# Fitting a minibinder to a charged site on a *Bacillus anthracis* enzyme

This site on phosphoribosylaminoimidazole-succinocarboxamide synthase from *Bacillus anthracis* posed a problem of mixed chemistry. Acidic and basic side chains lay among small hydrophobic patches, so a binder had to cover nonpolar surface while finding partners for the charges it shielded from water.

Target sequence: MQKLELLYEGKAKRIYRTESADMVWVEYKDSATAFNGEKKETITGKGRLNNEITTLLFRKLQEVGIKTHFVEKLSETEQLVKKVSIIPLEVVTRNVIAGSLSKRLGMEEGTVLAEPIVEFYFKDDDLGDPLVTEDHIRVLNVASPEQVSVLRDMALQINQVLIDHFASCRVRLVDFKLEFGVTDEGAIILADEISPDTCRLWDETSNEKFDKDVFRRDLGNLTDAYEEILKRLGGISHV

Starting 68-residue minibinder: DPNGNTPEDRALARYIRRQLRNGADIEDAFLEVNRFFERHGPRSKIVRKLHRQLKRSLGISDSSSDWD

The predicted pose of the binder on its target:
Amino acid sequence: MQKLELLYEGKAKRIYRTESADMVWVEYKDSATAFNGEKKETITGKGRLNNEITTLLFRKLQEVGIKTHFVEKLSETEQLVKKVSIIPLEVVTRNVIAGSLSKRLGMEEGTVLAEPIVEFYFKDDDLGDPLVTEDHIRVLNVASPEQVSVLRDMALQINQVLIDHFASCRVRLVDFKLEFGVTDEGAIILADEISPDTCRLWDETSNEKFDKDVFRRDLGNLTDAYEEILKRLGGISHV
Amino acid sequence: DPNGNTPEDRALARYIRRQLRNGADIEDAFLEVNRFFERHGPRSKIVRKLHRQLKRSLGISDSSSDWD
């Protein structure tokens, strides 16, 4: 498989064409951004950490029968994924109050929810990715009610697998964001990534943060936090 | 135009949609829209929408940078 021309350069990734009509080549960048690009830095090693962690988590999910777009890791910063039609929704699952949920509900960060909740955000840069209800999704016509049901069910299934997996290495999964795509056959599969950029991950005992909040809130060294997650997941650390 | 669209923007959108109806490669169409963006900037609502739709069709997600 050869990396052909660049199709797209985003905030976190570069996407390249391949010889296969069914696959794209993904390169993880060292760029960190927050607040719709208002905070931006280049952090050496971030791309590798996100690619490595995403690889481990996608393999874990595939082992338990959850379909993902992941095909193969190609290098420390690169992977091959299936080409899918992205459903323009961010599907957020929350186990513990944090981030925007704290302010929106007026609840203290760290409050454990009795049951997880699933939220949807509409991916549209012009609108700022607003929170949407299932009625709004129907009005937007970006996913059918049947597809929304599948997204919710898959998010909750993935949540339980990841809660158990992270707990086994003393990490609390606080919340996370997923994105899904539709294959040519019409199946919904997990796309994008699962990394400390897309999850809030705290030490189970101390609640020390090992995720992108370190960057958002200037709490310390981002790559140290991400290396800790990679290490706890049984990956190879370059510290 | 209240959406910032120009005659050139509308012509691009019509051209790209016609090429796709005629079986043109979605990746080639996306690259052409990208080159238009590079030359003219992403001011036009119709061109931004076309770009997003093609990006989604290619499985391109800009997933993590600004989430919560």

The binder's second helix lay against target L7, Y8 and R17, and its third offered arginines to target D124 and D126. An acidic, serine-rich tail followed, ending in W67 and D68.

Structures and outcomes alike were computed, not measured, with each effect drawn from a comparison of predicted interfaces. Each mutant was made from the best design so far, called the parent, and judged against it.

## 1. D28E, H51F and W67Y

Computed binding went down with D28E, H51F and W67Y. In the tail, Y67 kept the tryptophan's packing around target V92 and F176 and hydrogen-bonded to D175, but lost the backbone bond to R216. In the helices, F51 settled against target Y8, while E28 kept the salt bridge to R17 but approached the like-charged E5. The loss could not be assigned to any one mutation.

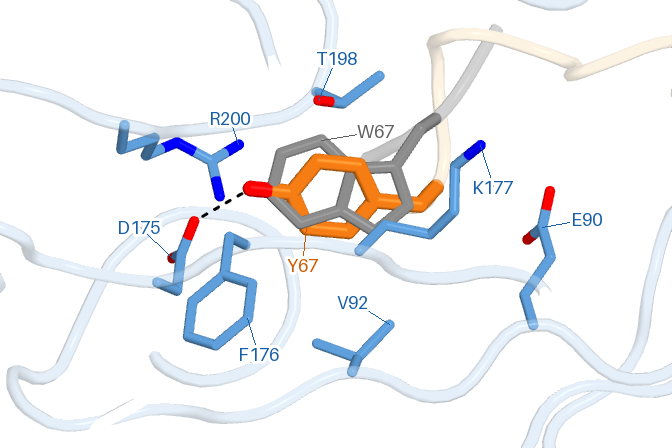
W67Y, with the old side chain gray, the new one orange, and target residues including V92, D175 and F176 blue. In every panel, a dashed line is a polar contact in that particular model; the text follows the consensus of the predictions, so the two can differ.

## 2. N34W, R52H and D62S

Combining N34W, R52H and D62S brought a large predicted loss. In helix 3, R52 had formed salt bridges with target D124 and D126; the shorter, mostly neutral histidine only grazed D125. Tail residue 62 left target G10 and K11 for a hydrogen bond to K123, and W34 in helix 2 made little contact. Losing the salt bridges was a plausible cause, though it was not isolated.

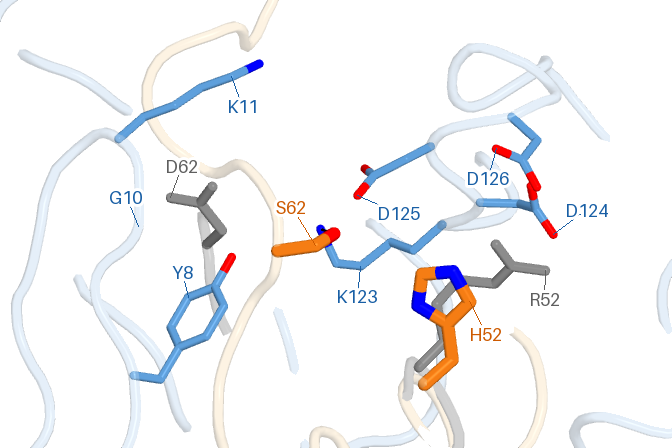
D62S and R52H near target G10, K11 and K123 to D126.

## 3. S63D

S63D left computed binding about the same. The tail serine had hydrogen-bonded to target K13, D192 and E193, whereas the aspartate engaged the backbone of K11 and A12. Loop backbones often accommodate carboxylates, so one polar arrangement may simply have replaced another of similar worth.

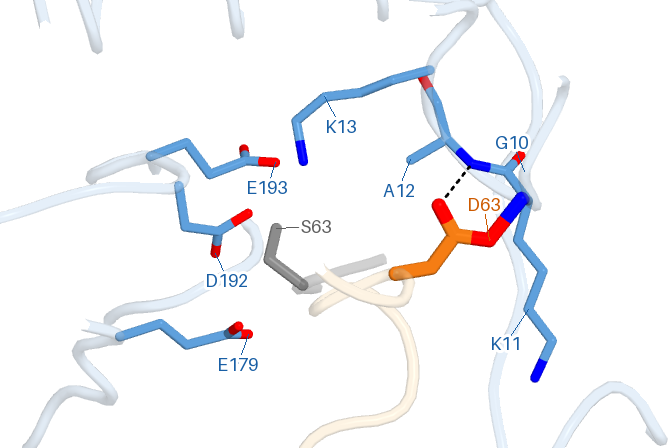
S63D with target G10 to K13, D192 and E193.

## 4. D28E

On its own, D28E made no appreciable difference to predicted binding. The longer acid in helix 2 preserved the salt bridge with target R17 and again came near E5. This suggested that the first mutant's loss involved its other mutations.

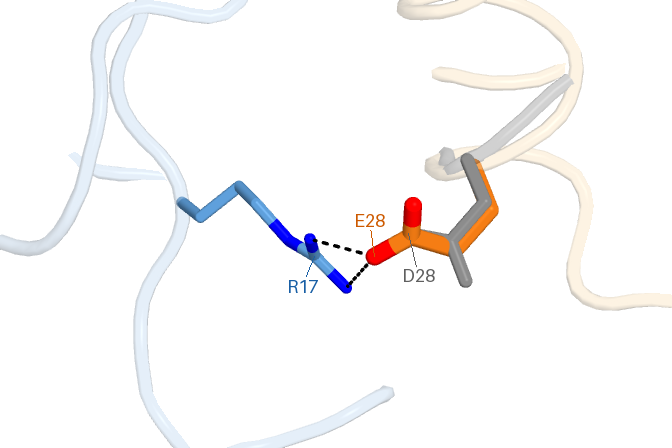
D28E beside target R17.

## 5. D68W

Computed binding held steady with D68W. The terminal aspartate had paired with target R94 and R200, but sat close to the acidic D175. Tryptophan gave up those salt bridges and packed against target V92, Y121 and F176, while binder W67 lost its contact with V92. New packing apparently offset the lost charge pairing.

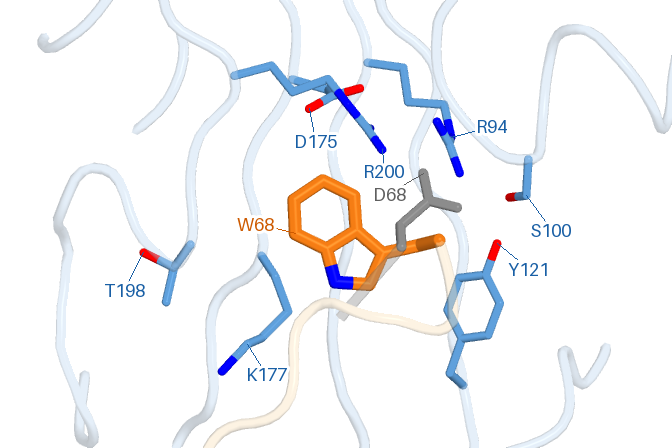
D68W among target R94, Y121, D175 and R200.

## 6. K55R

K55R gave a slight predicted gain and was carried forward. The lysine in helix 3 had both rested against target Y8 and hydrogen-bonded to it. Arginine kept the packing and exchanged that bond for a salt bridge with D125. Its longer reach and broad charged group probably suited a position between an aromatic ring and an acid.

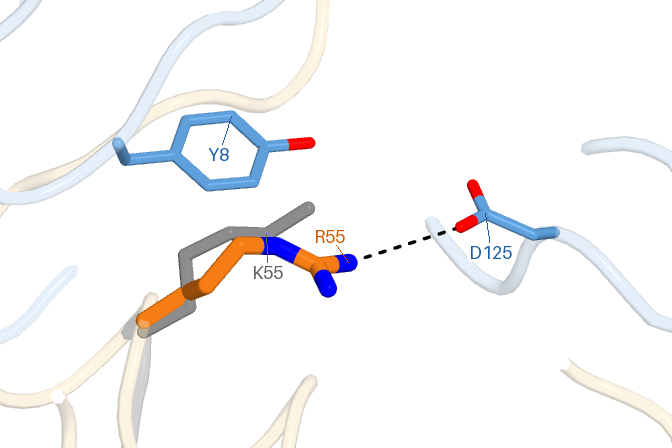
K55R with target Y8 and D125.

## 7. F30L, S64E and S65E

With F30L, S64E and S65E, computed binding went up, and all three joined K55R in the parent. In helix 2, residue 30 shifted its packing from target Y8 to L7, and binder N34 gained a bond to the L7 backbone. Tail residue 64 left target E193 to hydrogen-bond with the backbone of K11 and A12, while residue 65 traded bonds to T33 and K212 for contact with N36. Seating a carboxylate against the K11 loop may have helped, but the gain belonged to the set.

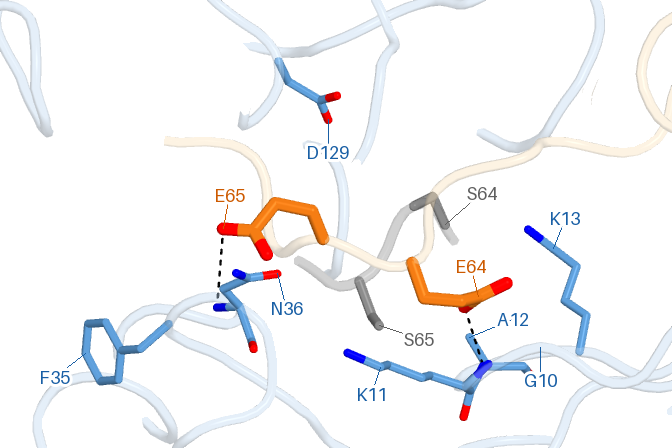
S64E and S65E near target G10 to K13 and N36, with the old binder laid onto the new pose.

## 8. W67N

W67N was roughly neutral for predicted binding. The tryptophan had lain against target V92, F176, T198 and their neighbours; asparagine abandoned that patch and bonded to the backbone of G128 and D129. Binder R52 also regained a salt bridge with target D126, lost in the preceding mutant. The contacts did not fully explain why so much packing was dispensable.

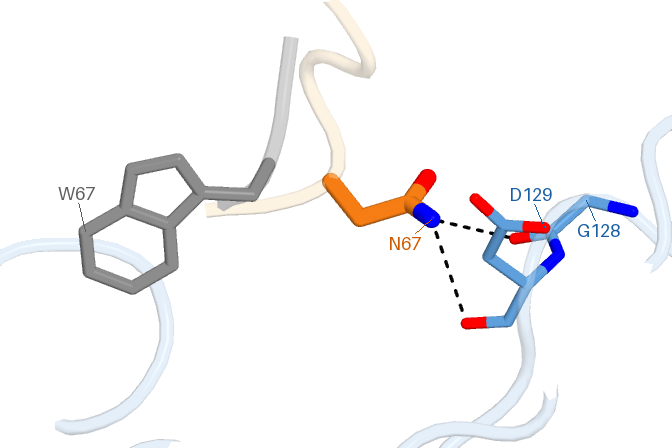
W67N by target G128 and D129, with the old binder superposed on the new pose.

## 9. E64D

Shortening the tail acid through E64D left computed binding essentially unchanged. Aspartate kept the packing along target G10 to A12 and the bonds to the K11 and A12 backbone. That loop seemed to accept a carboxylate at either length, and the parent retained E64.

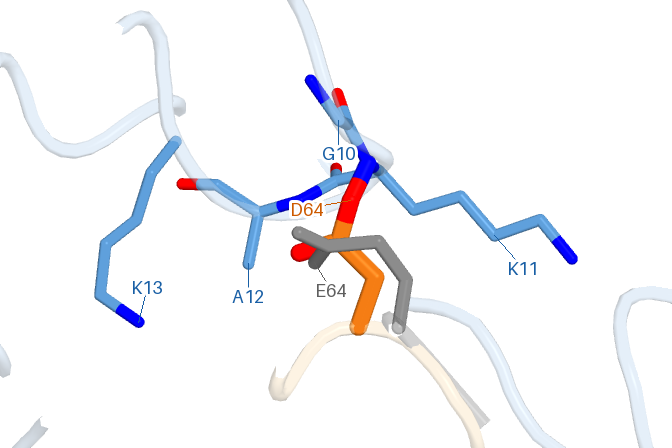
E64D against target G10 to K13.

## 10. R56D, L58F and D66I

Computed binding fell sharply with R56D, L58F and D66I. In helix 3, D56 kept the backbone pairing with target I86 but lost the arginine's reach to P88 and K123, while F58 touched K83 as leucine had. In the tail, I66 replaced salt bridges to target K212 and R216 with packing and a backbone bond at D197. Either the charge reversal or the removal of the tail acid could have been costly.

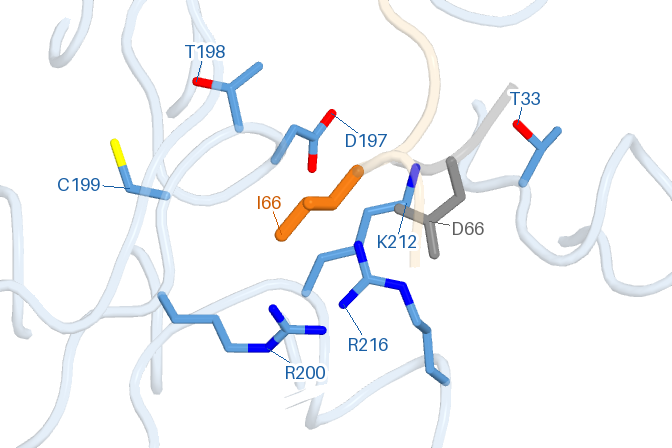
D66I with target D197, T198, K212 and R216.

## 11. S61Y

S61Y produced a predicted loss. Near the start of the tail, the serine had hydrogen-bonded to target E179. Tyrosine instead lay against K123 and bonded to its backbone, and binder R56 lost its packing against target I86. The ring was probably too large for the serine's place.

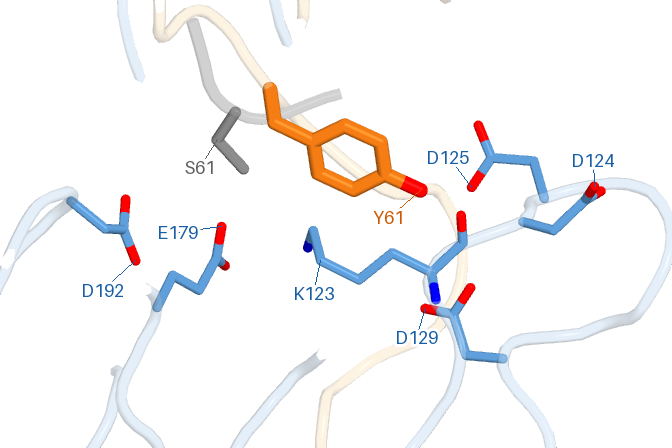
S61Y with target K123, E179 and D192.

## 12. K45N, D62Y and W67N

Together, K45N, D62Y and W67N sent computed binding down. Residue 45 in helix 3 only brushed target D126 before and after. Y62 stayed against target K123 but could not keep the aspartate's salt bridge, and N67 again left the hydrophobic patch. Since W67N alone had been neutral, suspicion fell on D62Y or on the combination.

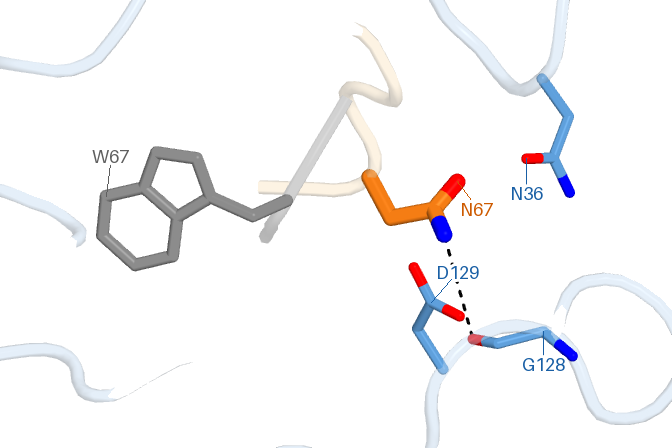
W67N near target N36, G128 and D129, with the old binder overlaid on the new pose.

## 13. E65S

The reversion E65S had little effect on computed binding. Glutamate had touched target N36; serine touched D129 and used its backbone to bond with K11 and D125. The seventh mutant's gain therefore seemed not to require E65, which nevertheless stayed in the parent.

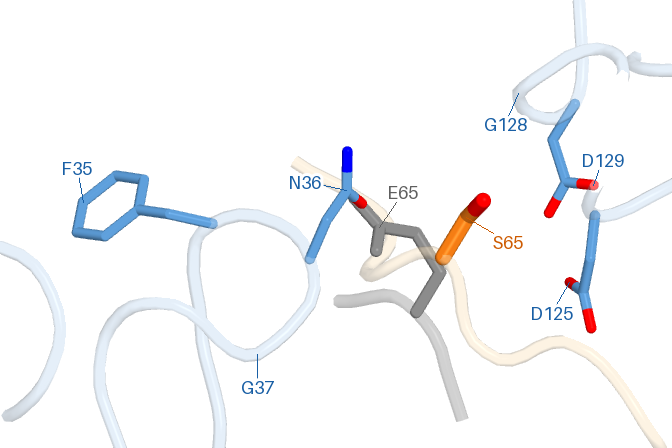
E65S with target N36, D125 and D129.

## 14. D25Q, G59Y and S63Y

D25Q, G59Y and S63Y led to a steep predicted loss. In the loop before helix 2, Q25 reduced a salt bridge with target R17 to a hydrogen bond. Y59 lost the glycine's backbone pairing with target V84 and lay against L7, Y8 and I15, while binder I60 lost contact with Y8. Residue 63 moved from target D129 to K177, D192 and T198. Glycine permits turns that other residues resist, so replacing it may have redirected the tail, although this was not tested alone.

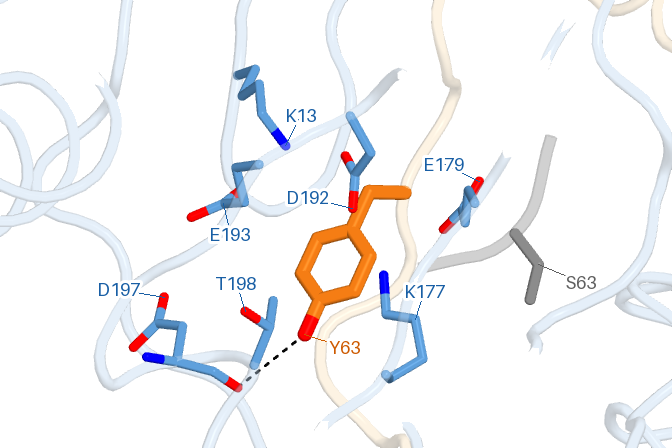
S63Y among target K177, D192, D197 and T198, with the old binder laid onto the new pose.

## 15. S61T

S61T raised computed binding, and this mutant became the parent. Where serine had hydrogen-bonded to target E179, threonine packed against I86, E179 and D192, bonded to D192, and reached K123 through its backbone. Binder R52 also recovered its salt bridge with target D126. The added methyl group likely filled space while keeping a hydroxyl near the acids, which tyrosine had not managed.

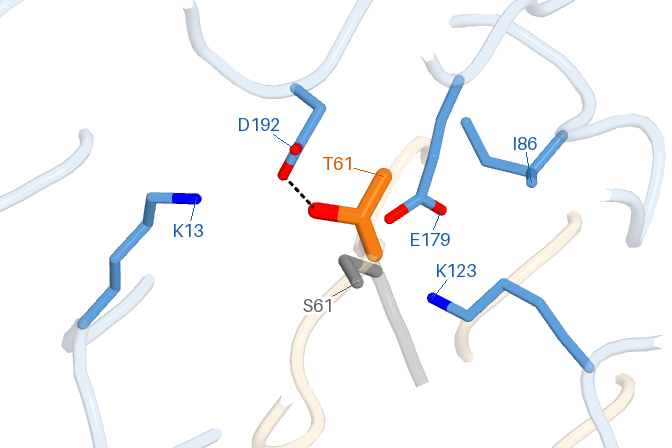
S61T with target I86, K123, E179 and D192.

## 16. I60M

Computed binding went down with I60M. Just past helix 3, isoleucine had packed against target Y8 and I15. Methionine kept I15 but exchanged Y8 for L7, and the bridge from binder R52 to target D126 disappeared. The branched, less flexible side chain may have held the base of the tail better.

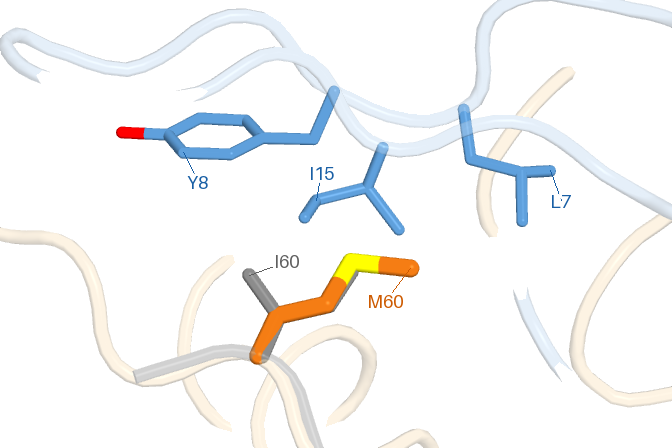
I60M against target L7, Y8 and I15.

## What the target wanted from a binder

The best design was mutant 15, which carried F30L, K55R, S61T, S64E and S65E. It showed a large predicted gain over the start, and its interface was modelled with confidence.

Final sequence: DPNGNTPEDRALARYIRRQLRNGADIEDALLEVNRFFERHGPRSKIVRKLHRQLRRSLGITDSEEDWD

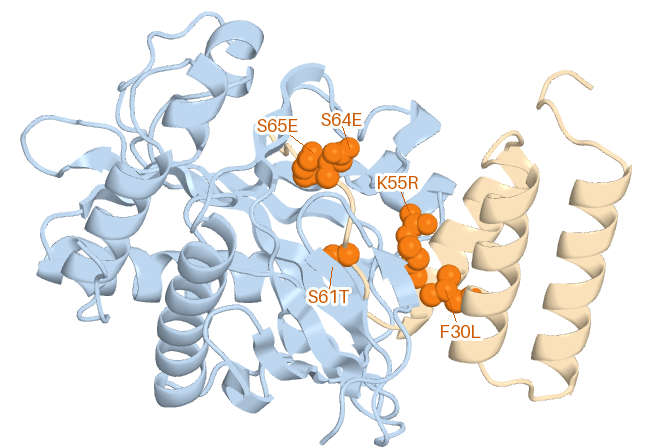
The final complex, with the target pale blue, the binder pale orange, and side chains that differ from the start as orange spheres.

The clearest preferences lay where helix 3 met the tail. The predictions favored isoleucine at binder position 60, against target Y8 and I15, and threonine at 61, against I86, E179 and D192. They slightly favored arginine at 55, although its salt bridge to target D125 was absent from the final model.

Combined mutations gave less certain support for keeping G59 and matching the target's charges: binder D25 with R17, R52 with D124 and D126, and D66 with K212 and R216. The same caution applied to binder R56 against target I86 and P88, to D62, and to L30 together with an acid at 64. Positions 28, 63, 65, 67 and 68 each tolerated a single substitution, so extensive contact did not always mean a side chain was needed.

The predictions argued against methionine at 60, tyrosine at 61, and combinations that stripped salt bridges while adding bulky rings. Overall, they favored complementary charges around compact, branched side chains at the base of the tail.